# Shaping a nanobody interface for SdpR

The starting design is a 123-residue nanobody modelled against SdpR, a bacterial transcriptional repressor.

Target: MAMKSANPTYDVYTAIADPTRRALLLRLSHEGERNVSELLEPFSISQPAVSKHLRILREAGLVRSRKKGRVRLYAVEASKLQEVHDWVSHFEKYWDDKLGALGEYLDKQKNSKRKT

Starting nanobody: QVKLEESGGGSVQAGGSLRLSCAASGHTDSVLSMGWFRQVPGKEREGVARIFTYEGRTWYADSVRDRFTISQDNAKNTVYLQMNSLKLEDTAIYYCTLIKQVDPDTPDVEYVWGQGTQVTVSS

Folding the sequences together gives this model.
């Protein structure tokens, strides 16, 4: 459900649907604050898509930024991901190791292969 | 508005060394990083090394790690790429690049490219 006061294009689920945006969030979570140039290093210089992805993530509230001197630093803002976690958790009963038949379902894996 | 002056390069025997220089002039007040890409004709450009203004952190491609060192002259907005133990596969056109932030309220950046410098490694 889209929030009334937010841009519908940037809800949490829309924002994390893209694998590049998920990779950026994981990288920021692992590495801490980074400027845009630091996040571009694995990409060719002709990929303005990282800047667009950061804008989408910021608009969705999944990335925060602050100014330090002449540069802007970006960091993960994970509070809205709690909503995704809570929704996914309703399906954990399908992932628990119920019995040997679970071997047919490729192990005790959740919808994101988590161990919550 | 920002201009890059590249120097260094040339031909060297395998195992030898070269030092590239890149001097930035003009309005450099929003520079995020400076560094080098290289291109073998017929292939895509690849990143070589970069130094990030924010923390002075460096990055190197795996193929050059431990052989190349990037450094910066704080007084002149100049970066240097010291290339040691050069191999035949290091032969390429080396492009100095500068990445600057366009607007601190957006994540948009601008690349400024040098004209490129040929490095040729021979056996």
């Amino acid at each position: 459900m889209a929030m009334k006061s937010a841009n519908p294009t940037y809800d949490v689920y829309t924002a994390i649907a893209d694998p590049t945006r998920r990779a950026l969030l994981l990288r920021l979570s692992h590495e801490g604050e980074r400027n845009v140039s630091e996040l571009l290093e694995p990409f060719s210089i002709s990929q303005p898509a990282v800047s667009k992805h950061l804008r989408i993530l910021r608009e969705a509230g999944l990335v925060r930024s602050r100014k330090k001197g002449r540069v802007r630093l970006y960091a993960v803002e994970a509070s809205k991901l709690q909503e995704v976690h809570d929704w996914v958790s309703h399906f954990e009963k399908y992932w628990d190791d119920k019995l040997g038949a679970l071997g047919e379902y490729l192990d005790k894996q959740k919808n994101s292969k988590r161990k919550t | 508005q920002v201009k890059l002056e590249e120097s260094g390069g040339g031909s060297v025997q395998a195992g030898g060394s070269l030092r590239l220089s890149c001097a930035a002039s003009g309005h450099t007040d929003s520079v995020l990083s400076m560094g080098w890409f290289r291109q073998v004709p017929g292939k895509e450009r690849e990143g070589v090394a970069r130094i990030f203004t924010y923390e002075g952190r460096t990055w190197y491609a795996d193929s050059v790690r431990d052989r190349f060192t990037i450094s910066q002259d704080n007084a002149k907005n100049t970066v240097y790429l010291q290339m040691n133990s050069l191999k035949l596969e290091d032969t390429a056109i080396y492009y100095c690049t500068l990445i600057k932030q366009v607007d601190p309220d957006t994540p948009d950046v601008e690349y400024v490219w040098g004209q490129g410098t040929q490095v040729t490694v021979s056996s």

Residues are numbered sequentially along each chain, not by an antibody scheme. Every structure here is computer-generated, and every effect on binding is predicted from those models rather than measured.

The nanobody's first two binding loops, CDR1 and CDR2, gather around target Ser37 and Glu38. CDR3 lies across the helix carrying target Ser51, Leu54 and Arg55 and reaches the strand bearing Arg72, while the framework covers target Ile45. Each mutant is compared with the parent sequence, meaning the best design so far, and its swaps are kept only if it improves on that parent.

## The CDR3 tip and the patch around target Ser37

The first mutant carries R57Q and P107V, and its predicted binding is weaker than the parent's. Binder Arg57 forms a salt bridge with target Glu38, and Pro107 rests against target Ser51, Leu54 and Arg55. The mutant cannot be placed reliably, so either the lost charge or a loosened loop might be responsible.

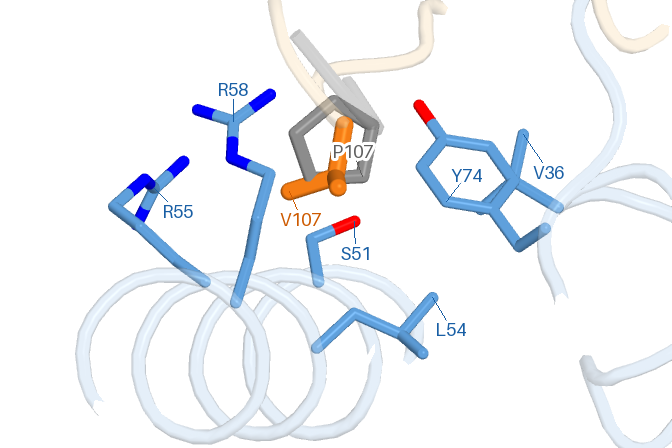
P107V near target Ser51, Leu54 and Arg55, with the old side chain gray, the new one orange and target residues blue. Throughout, dashed lines are the polar contacts of just the one model drawn; the text counts only contacts that most of the models share.

With E55N and P107F, computed binding comes out about equal to the parent's. Binder Asn55 removes a negative charge beside target Glu38, while Phe107 keeps the proline's contacts and reaches target Gln47, Arg58 and Tyr74. A large ring apparently fits, but neither swap is kept.

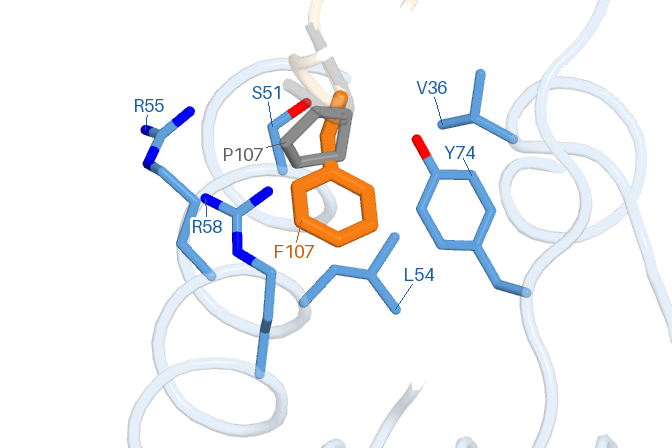
P107F among target Ser51, Leu54, Arg55, Arg58 and Tyr74.

With L32F in place, the binder is predicted to fall far short of the parent. Its Leu32 sits against target Ser37 and Val71. The phenylalanine version finds no dependable position, perhaps because a rigid ring is too bulky for that space.

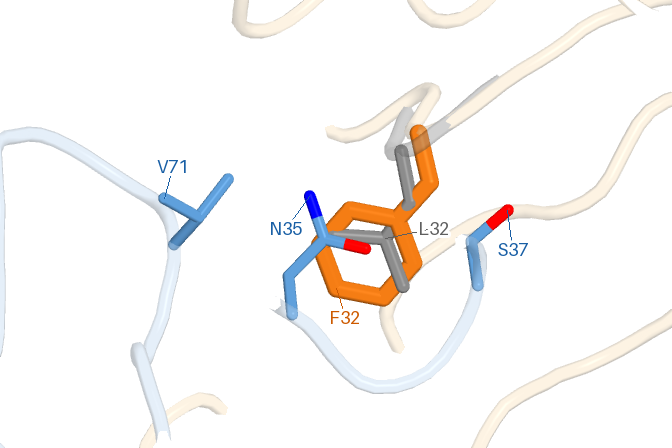
L32F beside target Asn35, Ser37 and Val71.

When F52Y and T106D are made together, predicted binding goes up. Binder Tyr52 stays against target Ser37 and Glu38, though it leaves Glu41. Binder Thr106 only grazes the target, whereas Asp106 forms a salt bridge with target Arg55. Elsewhere, binder Glu55 pairs with target Arg34, and binder Phe37 and Tyr111 reach target Ser44 and Ser46, respectively. The new charge pairs plausibly help, but neither swap can be credited alone. Both enter the parent sequence.

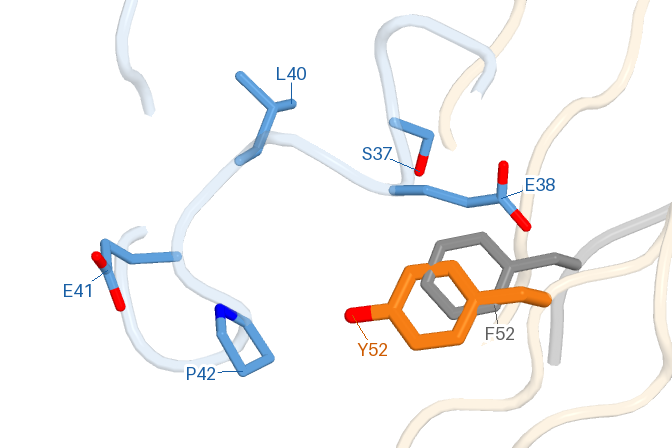
F52Y beside target Ser37, Glu38 and Glu41.

The next mutant carries L32T, and its modelled binding is much weaker than the new parent's. Like leucine, threonine touches target Asn35 and Val71, but it trades packing against target Ser37 for a hydrogen bond. That bond seems a poor substitute for leucine's larger nonpolar surface.

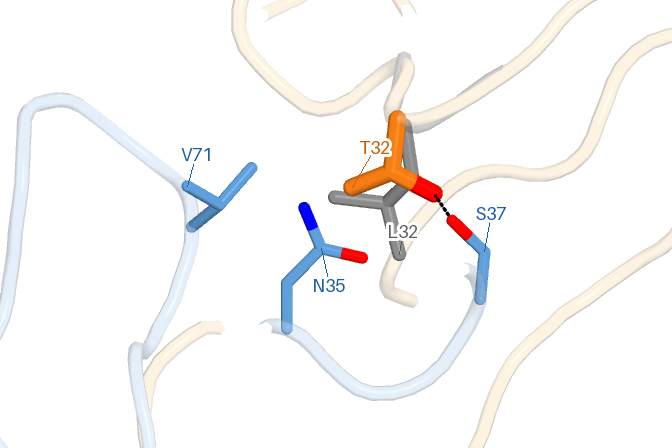
L32T beside target Asn35, Ser37 and Val71.

## The flanks of CDR3 and the CDR2 loop

With Y111F, predicted binding comes out far weaker than the parent's. Binder Tyr111 lies against target Ile45 and Ser46, whereas phenylalanine contacts target Leu40 and Ile45. Binder Phe37 also loses target Phe43 and Ser44, and binder Ile99 loses target Leu40. Since only a hydroxyl is removed, that group probably helps seat the ring along this target loop.

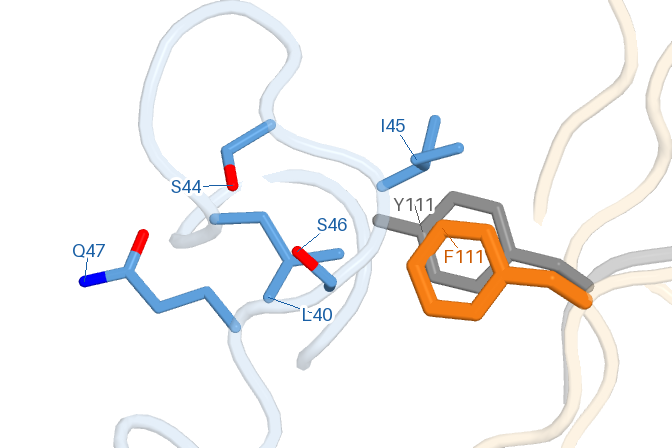
Y111F near target Leu40, Ile45 and Ser46.

With Y52F and Q101E in place, the binder is expected to underperform the parent badly. Its Phe52 still meets target Ser37 and Glu38, and Glu101 retains a hydrogen bond to the backbone of target Arg72. These local contacts do not explain the drop, although others vanish, including the salt bridge from binder Glu55 to target Arg34.

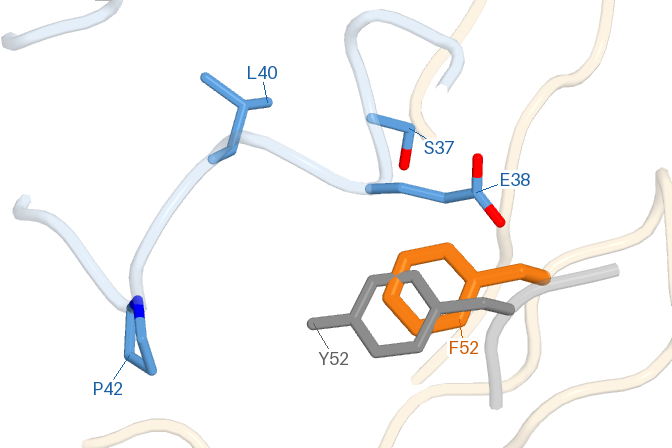
Y52F beside target Ser37 and Glu38.

When Q101I accompanies Y111F, computed binding goes down sharply. No trustworthy complex emerges, but isoleucine's side chain cannot replace the hydrogen bond from binder Gln101 to the backbone of target Arg72. Because Y111F is damaging alone, the cost of Q101I remains unknown.

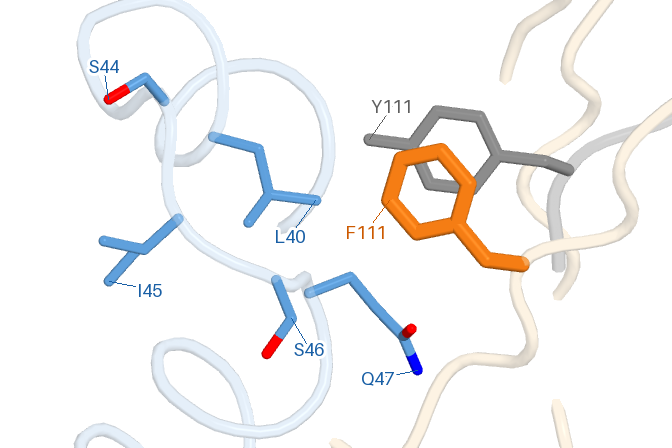
Y111F near target Ser44, Ile45 and Ser46.

For the D108Y mutant, predicted binding is much weaker than the parent's. Binder Asp108 forms a salt bridge with target Arg55, whereas tyrosine merely brushes that residue and target Ser51. Contacts with target Arg34 and Ser46 are lost too. A neutral ring appears unable to replace a carboxylate facing this basic helix.

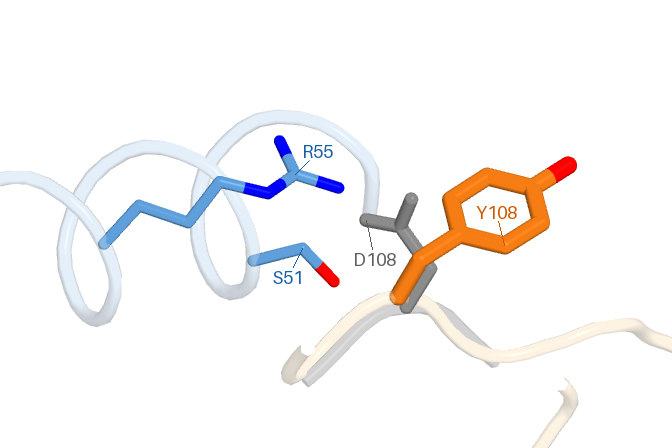
D108Y beside target Ser51 and Arg55.

With Y54S, E55N, I99L and D108K, modelled binding comes out weaker than the parent's. Binder Ser54 gains a hydrogen bond to target Glu38, binder residue 99 shifts from target Leu40 to Ser37, and CDR1 gains contacts with target Arg70. However, binder Asn55 and Lys108 give up the salt bridges to target Arg34 and Arg55, respectively, which may outweigh those gains.

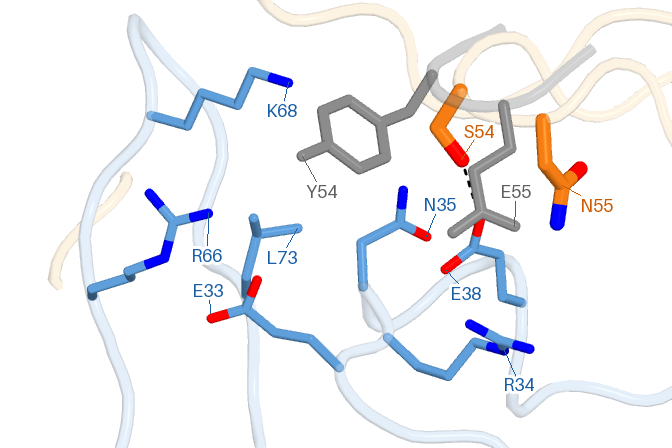
Y54S and E55N near target Arg34, Glu38 and Lys68.

## The surroundings of target Ser37 and Glu38

With S33Y and Y52S in place, the binder is predicted to trail the parent by a wide margin. In the parent, Ser33 hydrogen-bonds to target Ser37, and Tyr52 leans on that same residue. Exchanging them leaves no convincing bound arrangement, suggesting that the small and large side chains are not interchangeable.

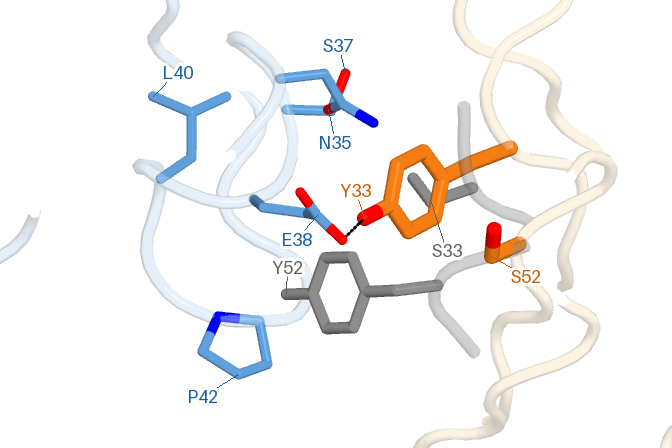
S33Y and Y52S around target Ser37 and Glu38.

When D29W, S30Y, Y52P and Y54F are combined, expected binding falls steeply. The swaps remove binder Asp29, which pairs with target Arg70, and the ring covering target Ser37 and Glu38. Binder Ser30 and Tyr54 have no consistent contacts to lose. Proline might also distort CDR2, but the mutant's placement is too uncertain to tell.

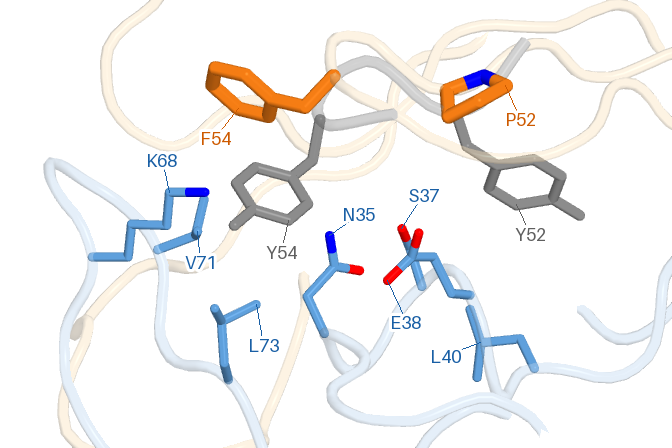
Y54F and Y52P near target Ser37, Glu38 and Leu73.

Another mutant carries Y52R and P107E, and its computed binding is far weaker than the parent's. Flexible, charged side chains replace two rings, one against target Ser37 and Glu38 and the other against the helix around target Leu54. Opposite charges lie nearby, yet no reliable complex forms in the model, possibly because packing matters more at these sites.

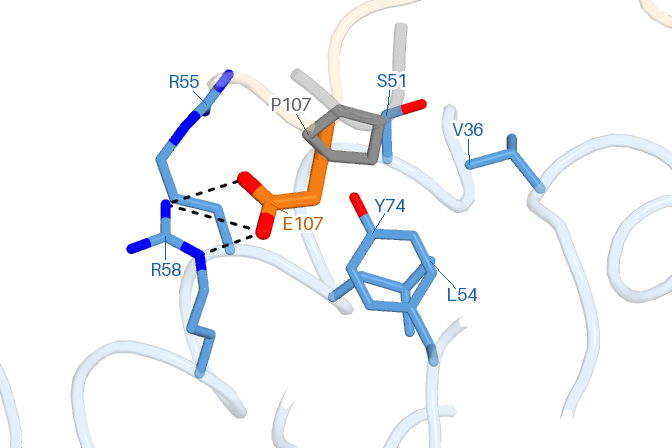
P107E near target Ser51, Leu54, Arg55 and Arg58.

With L32I, predicted binding comes out far below the parent's. Isoleucine keeps target Ser37 and Val71 but loses Asn35, and binder Asp29 and Glu55 lose contacts with target Arg70 and Arg34, respectively. Since larger, smaller and equally sized replacements all fare badly, leucine's particular shape seems to matter.

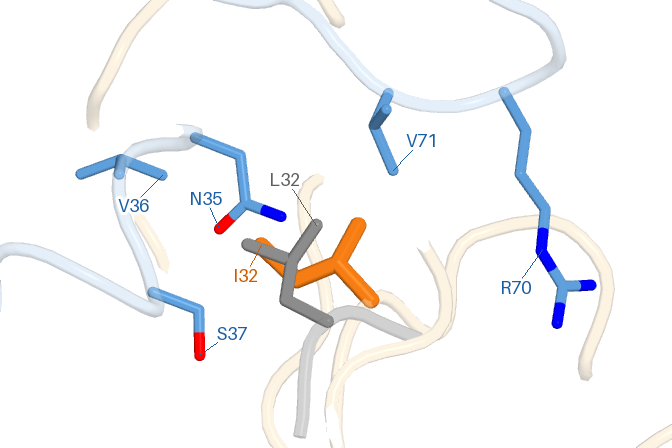
L32I beside target Asn35, Ser37 and Val71.

## The charged edges of CDR2 and CDR3

With T28I, E55R, R57D and P104D in place, the binder is predicted to outbind the parent. Binder Glu55 sits near the like charge of target Glu38. Its replacement, Arg55, forms a salt bridge there and hydrogen-bonds to the backbone of target Glu33, although it now lies against the positive target Arg34. R57D removes a positive charge near target Arg27 and Arg34.

In CDR3, Asp104 preserves the backbone hydrogen bond to target Arg72 and adds a salt bridge with target Lys67. Binder Ile28 and Asp57 make no lasting contact. Better charge matching is a likely explanation, though individual contributions are unresolved. All four swaps join the parent sequence.

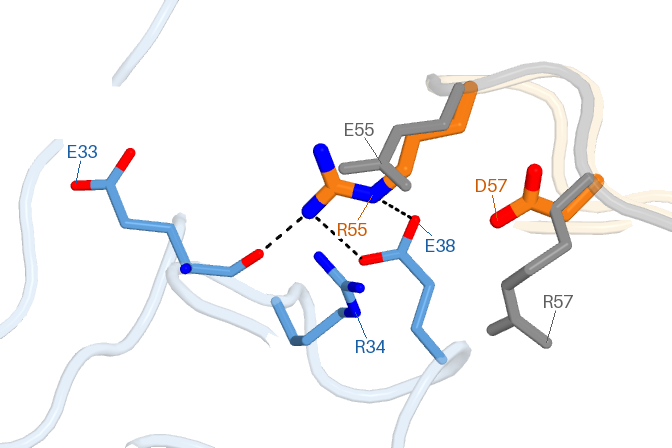
E55R and R57D near target Glu33, Arg34 and Glu38.

When R55G, D104P, D106S and Y111K are introduced into this parent, modelled binding goes down. The first three remove salt bridges to target Glu38, Lys67 and Arg55, respectively. Binder Lys111 keeps a hydrogen bond to the backbone of target Ser44 but lacks the ring's packing against Ser44 and Ile45. Any of these losses could contribute.

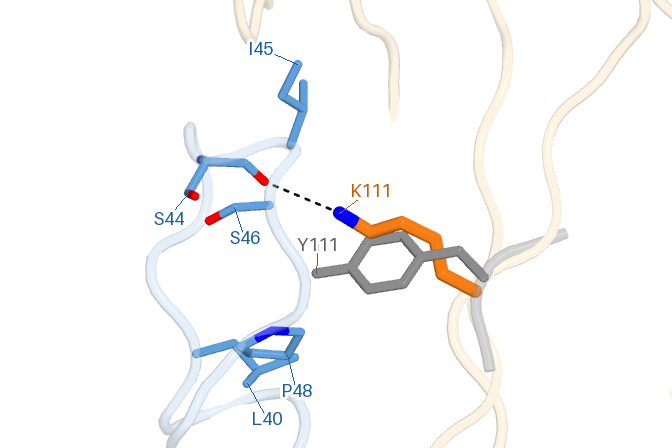
Y111K near target Ser44, Ile45 and Ser46.

For the mutant with D104N, D105N, D106F and P107L, predicted binding is weaker than the parent's. The three aspartates pair with target Lys67, Arg72 and Arg55, and all those bridges disappear. Binder Phe106 instead touches target Arg72 and Tyr74, while Leu107 spreads along the target helix to Arg58. The added nonpolar contact apparently cannot repay the lost charges.

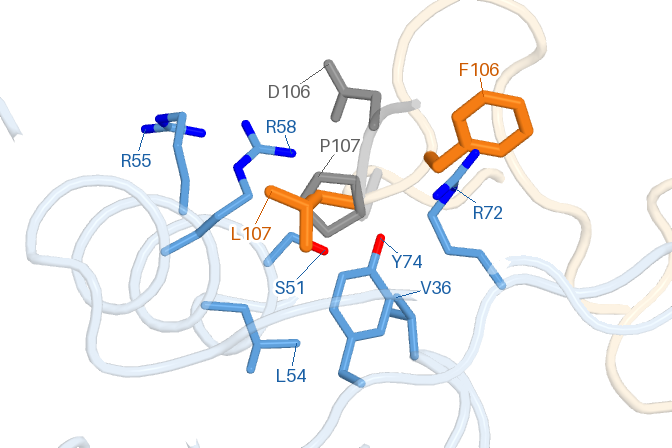
P107L and D106F near target Arg55, Arg58, Arg72 and Tyr74.

With R50K, I99V, D104I and P107A, computed binding comes out weaker than the parent's. Binder Lys50 trades a hydrogen bond to the backbone of target Pro42 for contact with Phe43. Binder Val99 no longer reaches target Leu40, nor binder Ala107 target Arg55. Binder Ile104 touches more of the target but sacrifices the salt bridge to its Lys67. The cost may be spread among several swaps.

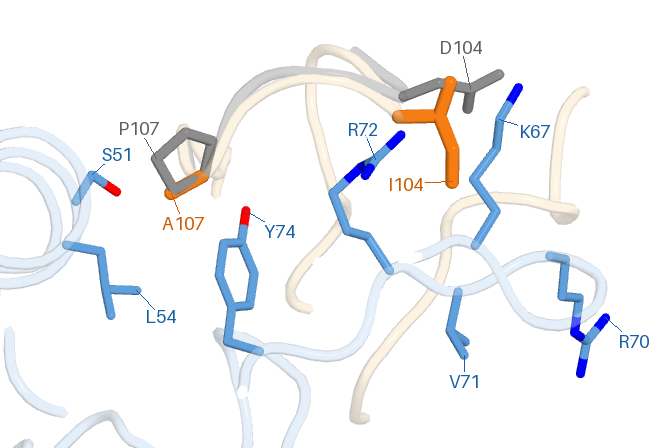
P107A and D104I near target Ser51, Leu54, Lys67 and Arg72.

With G56D in place, the binder is expected to outbind the parent, and the swap is kept. Neither glycine nor aspartate consistently touches the target, so the effect seems indirect. In the framework, Phe37 moves from target Phe43 to Ser44, while binder Glu46 meets target Phe43 and binder Gly47 bonds to it backbone to backbone. Binder Arg50 loses its bond to target Pro42, and binder Tyr111 its packing against target Ser44. The contacts do not reveal why this rearrangement occurs.

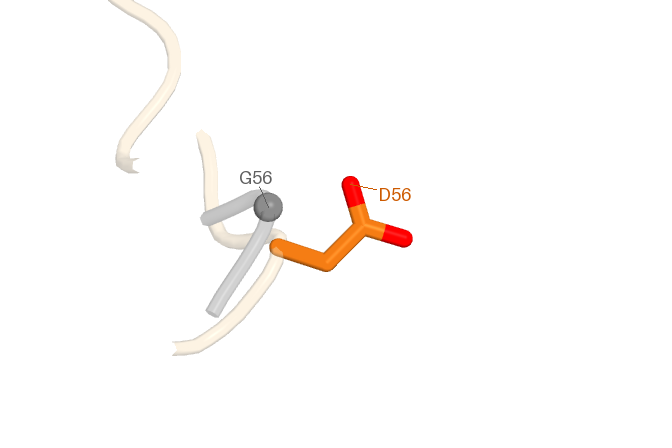
G56D, with no target residue close enough to be drawn.

## The whole interface

The best design carries T28I, F52Y, E55R, G56D, R57D, P104D and T106D. Its predicted binding is far stronger than the starting design's, and its interface is modelled with moderate confidence.

Final nanobody: QVKLEESGGGSVQAGGSLRLSCAASGHIDSVLSMGWFRQVPGKEREGVARIYTYRDDTWYADSVRDRFTISQDNAKNTVYLQMNSLKLEDTAIYYCTLIKQVDDDDPDVEYVWGQGTQVTVSS

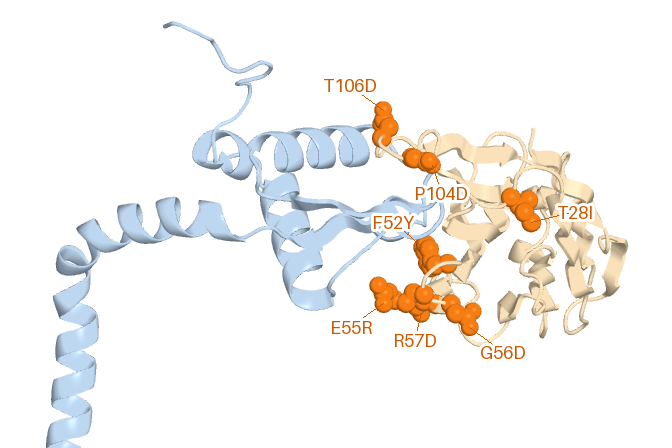
The final complex, with the target pale blue, the binder pale orange and side chains that differ from the start as orange spheres.

The predictions favor an acidic CDR3 facing SdpR's basic surface: binder Asp104 for target Lys67, Asp105 for target Arg72, and Asp106 and Asp108 for target Arg55. Only Asp108 is tested alone. Between these acids, binder Pro107 supplies nonpolar packing, and phenylalanine appears tolerable there.

Around target Ser37, the models prefer a close fit from binder Leu32, a small hydrogen-bonding Ser33 and an aromatic Tyr52. The favored CDR2 also offers Arg55 to target Glu38, followed by aspartates at 56 and 57 without steady contacts. Along the target loop from Phe43 to Ser46, the binder relies on its framework and Tyr111, whose hydroxyl appears important.

The clearest things to avoid, by these predictions, are replacing binder Leu32, even with isoleucine, removing the Tyr111 hydroxyl and giving up Asp108. Combinations that strip acids from CDR3 or the aromatic ring from binder position 52 are also disfavored.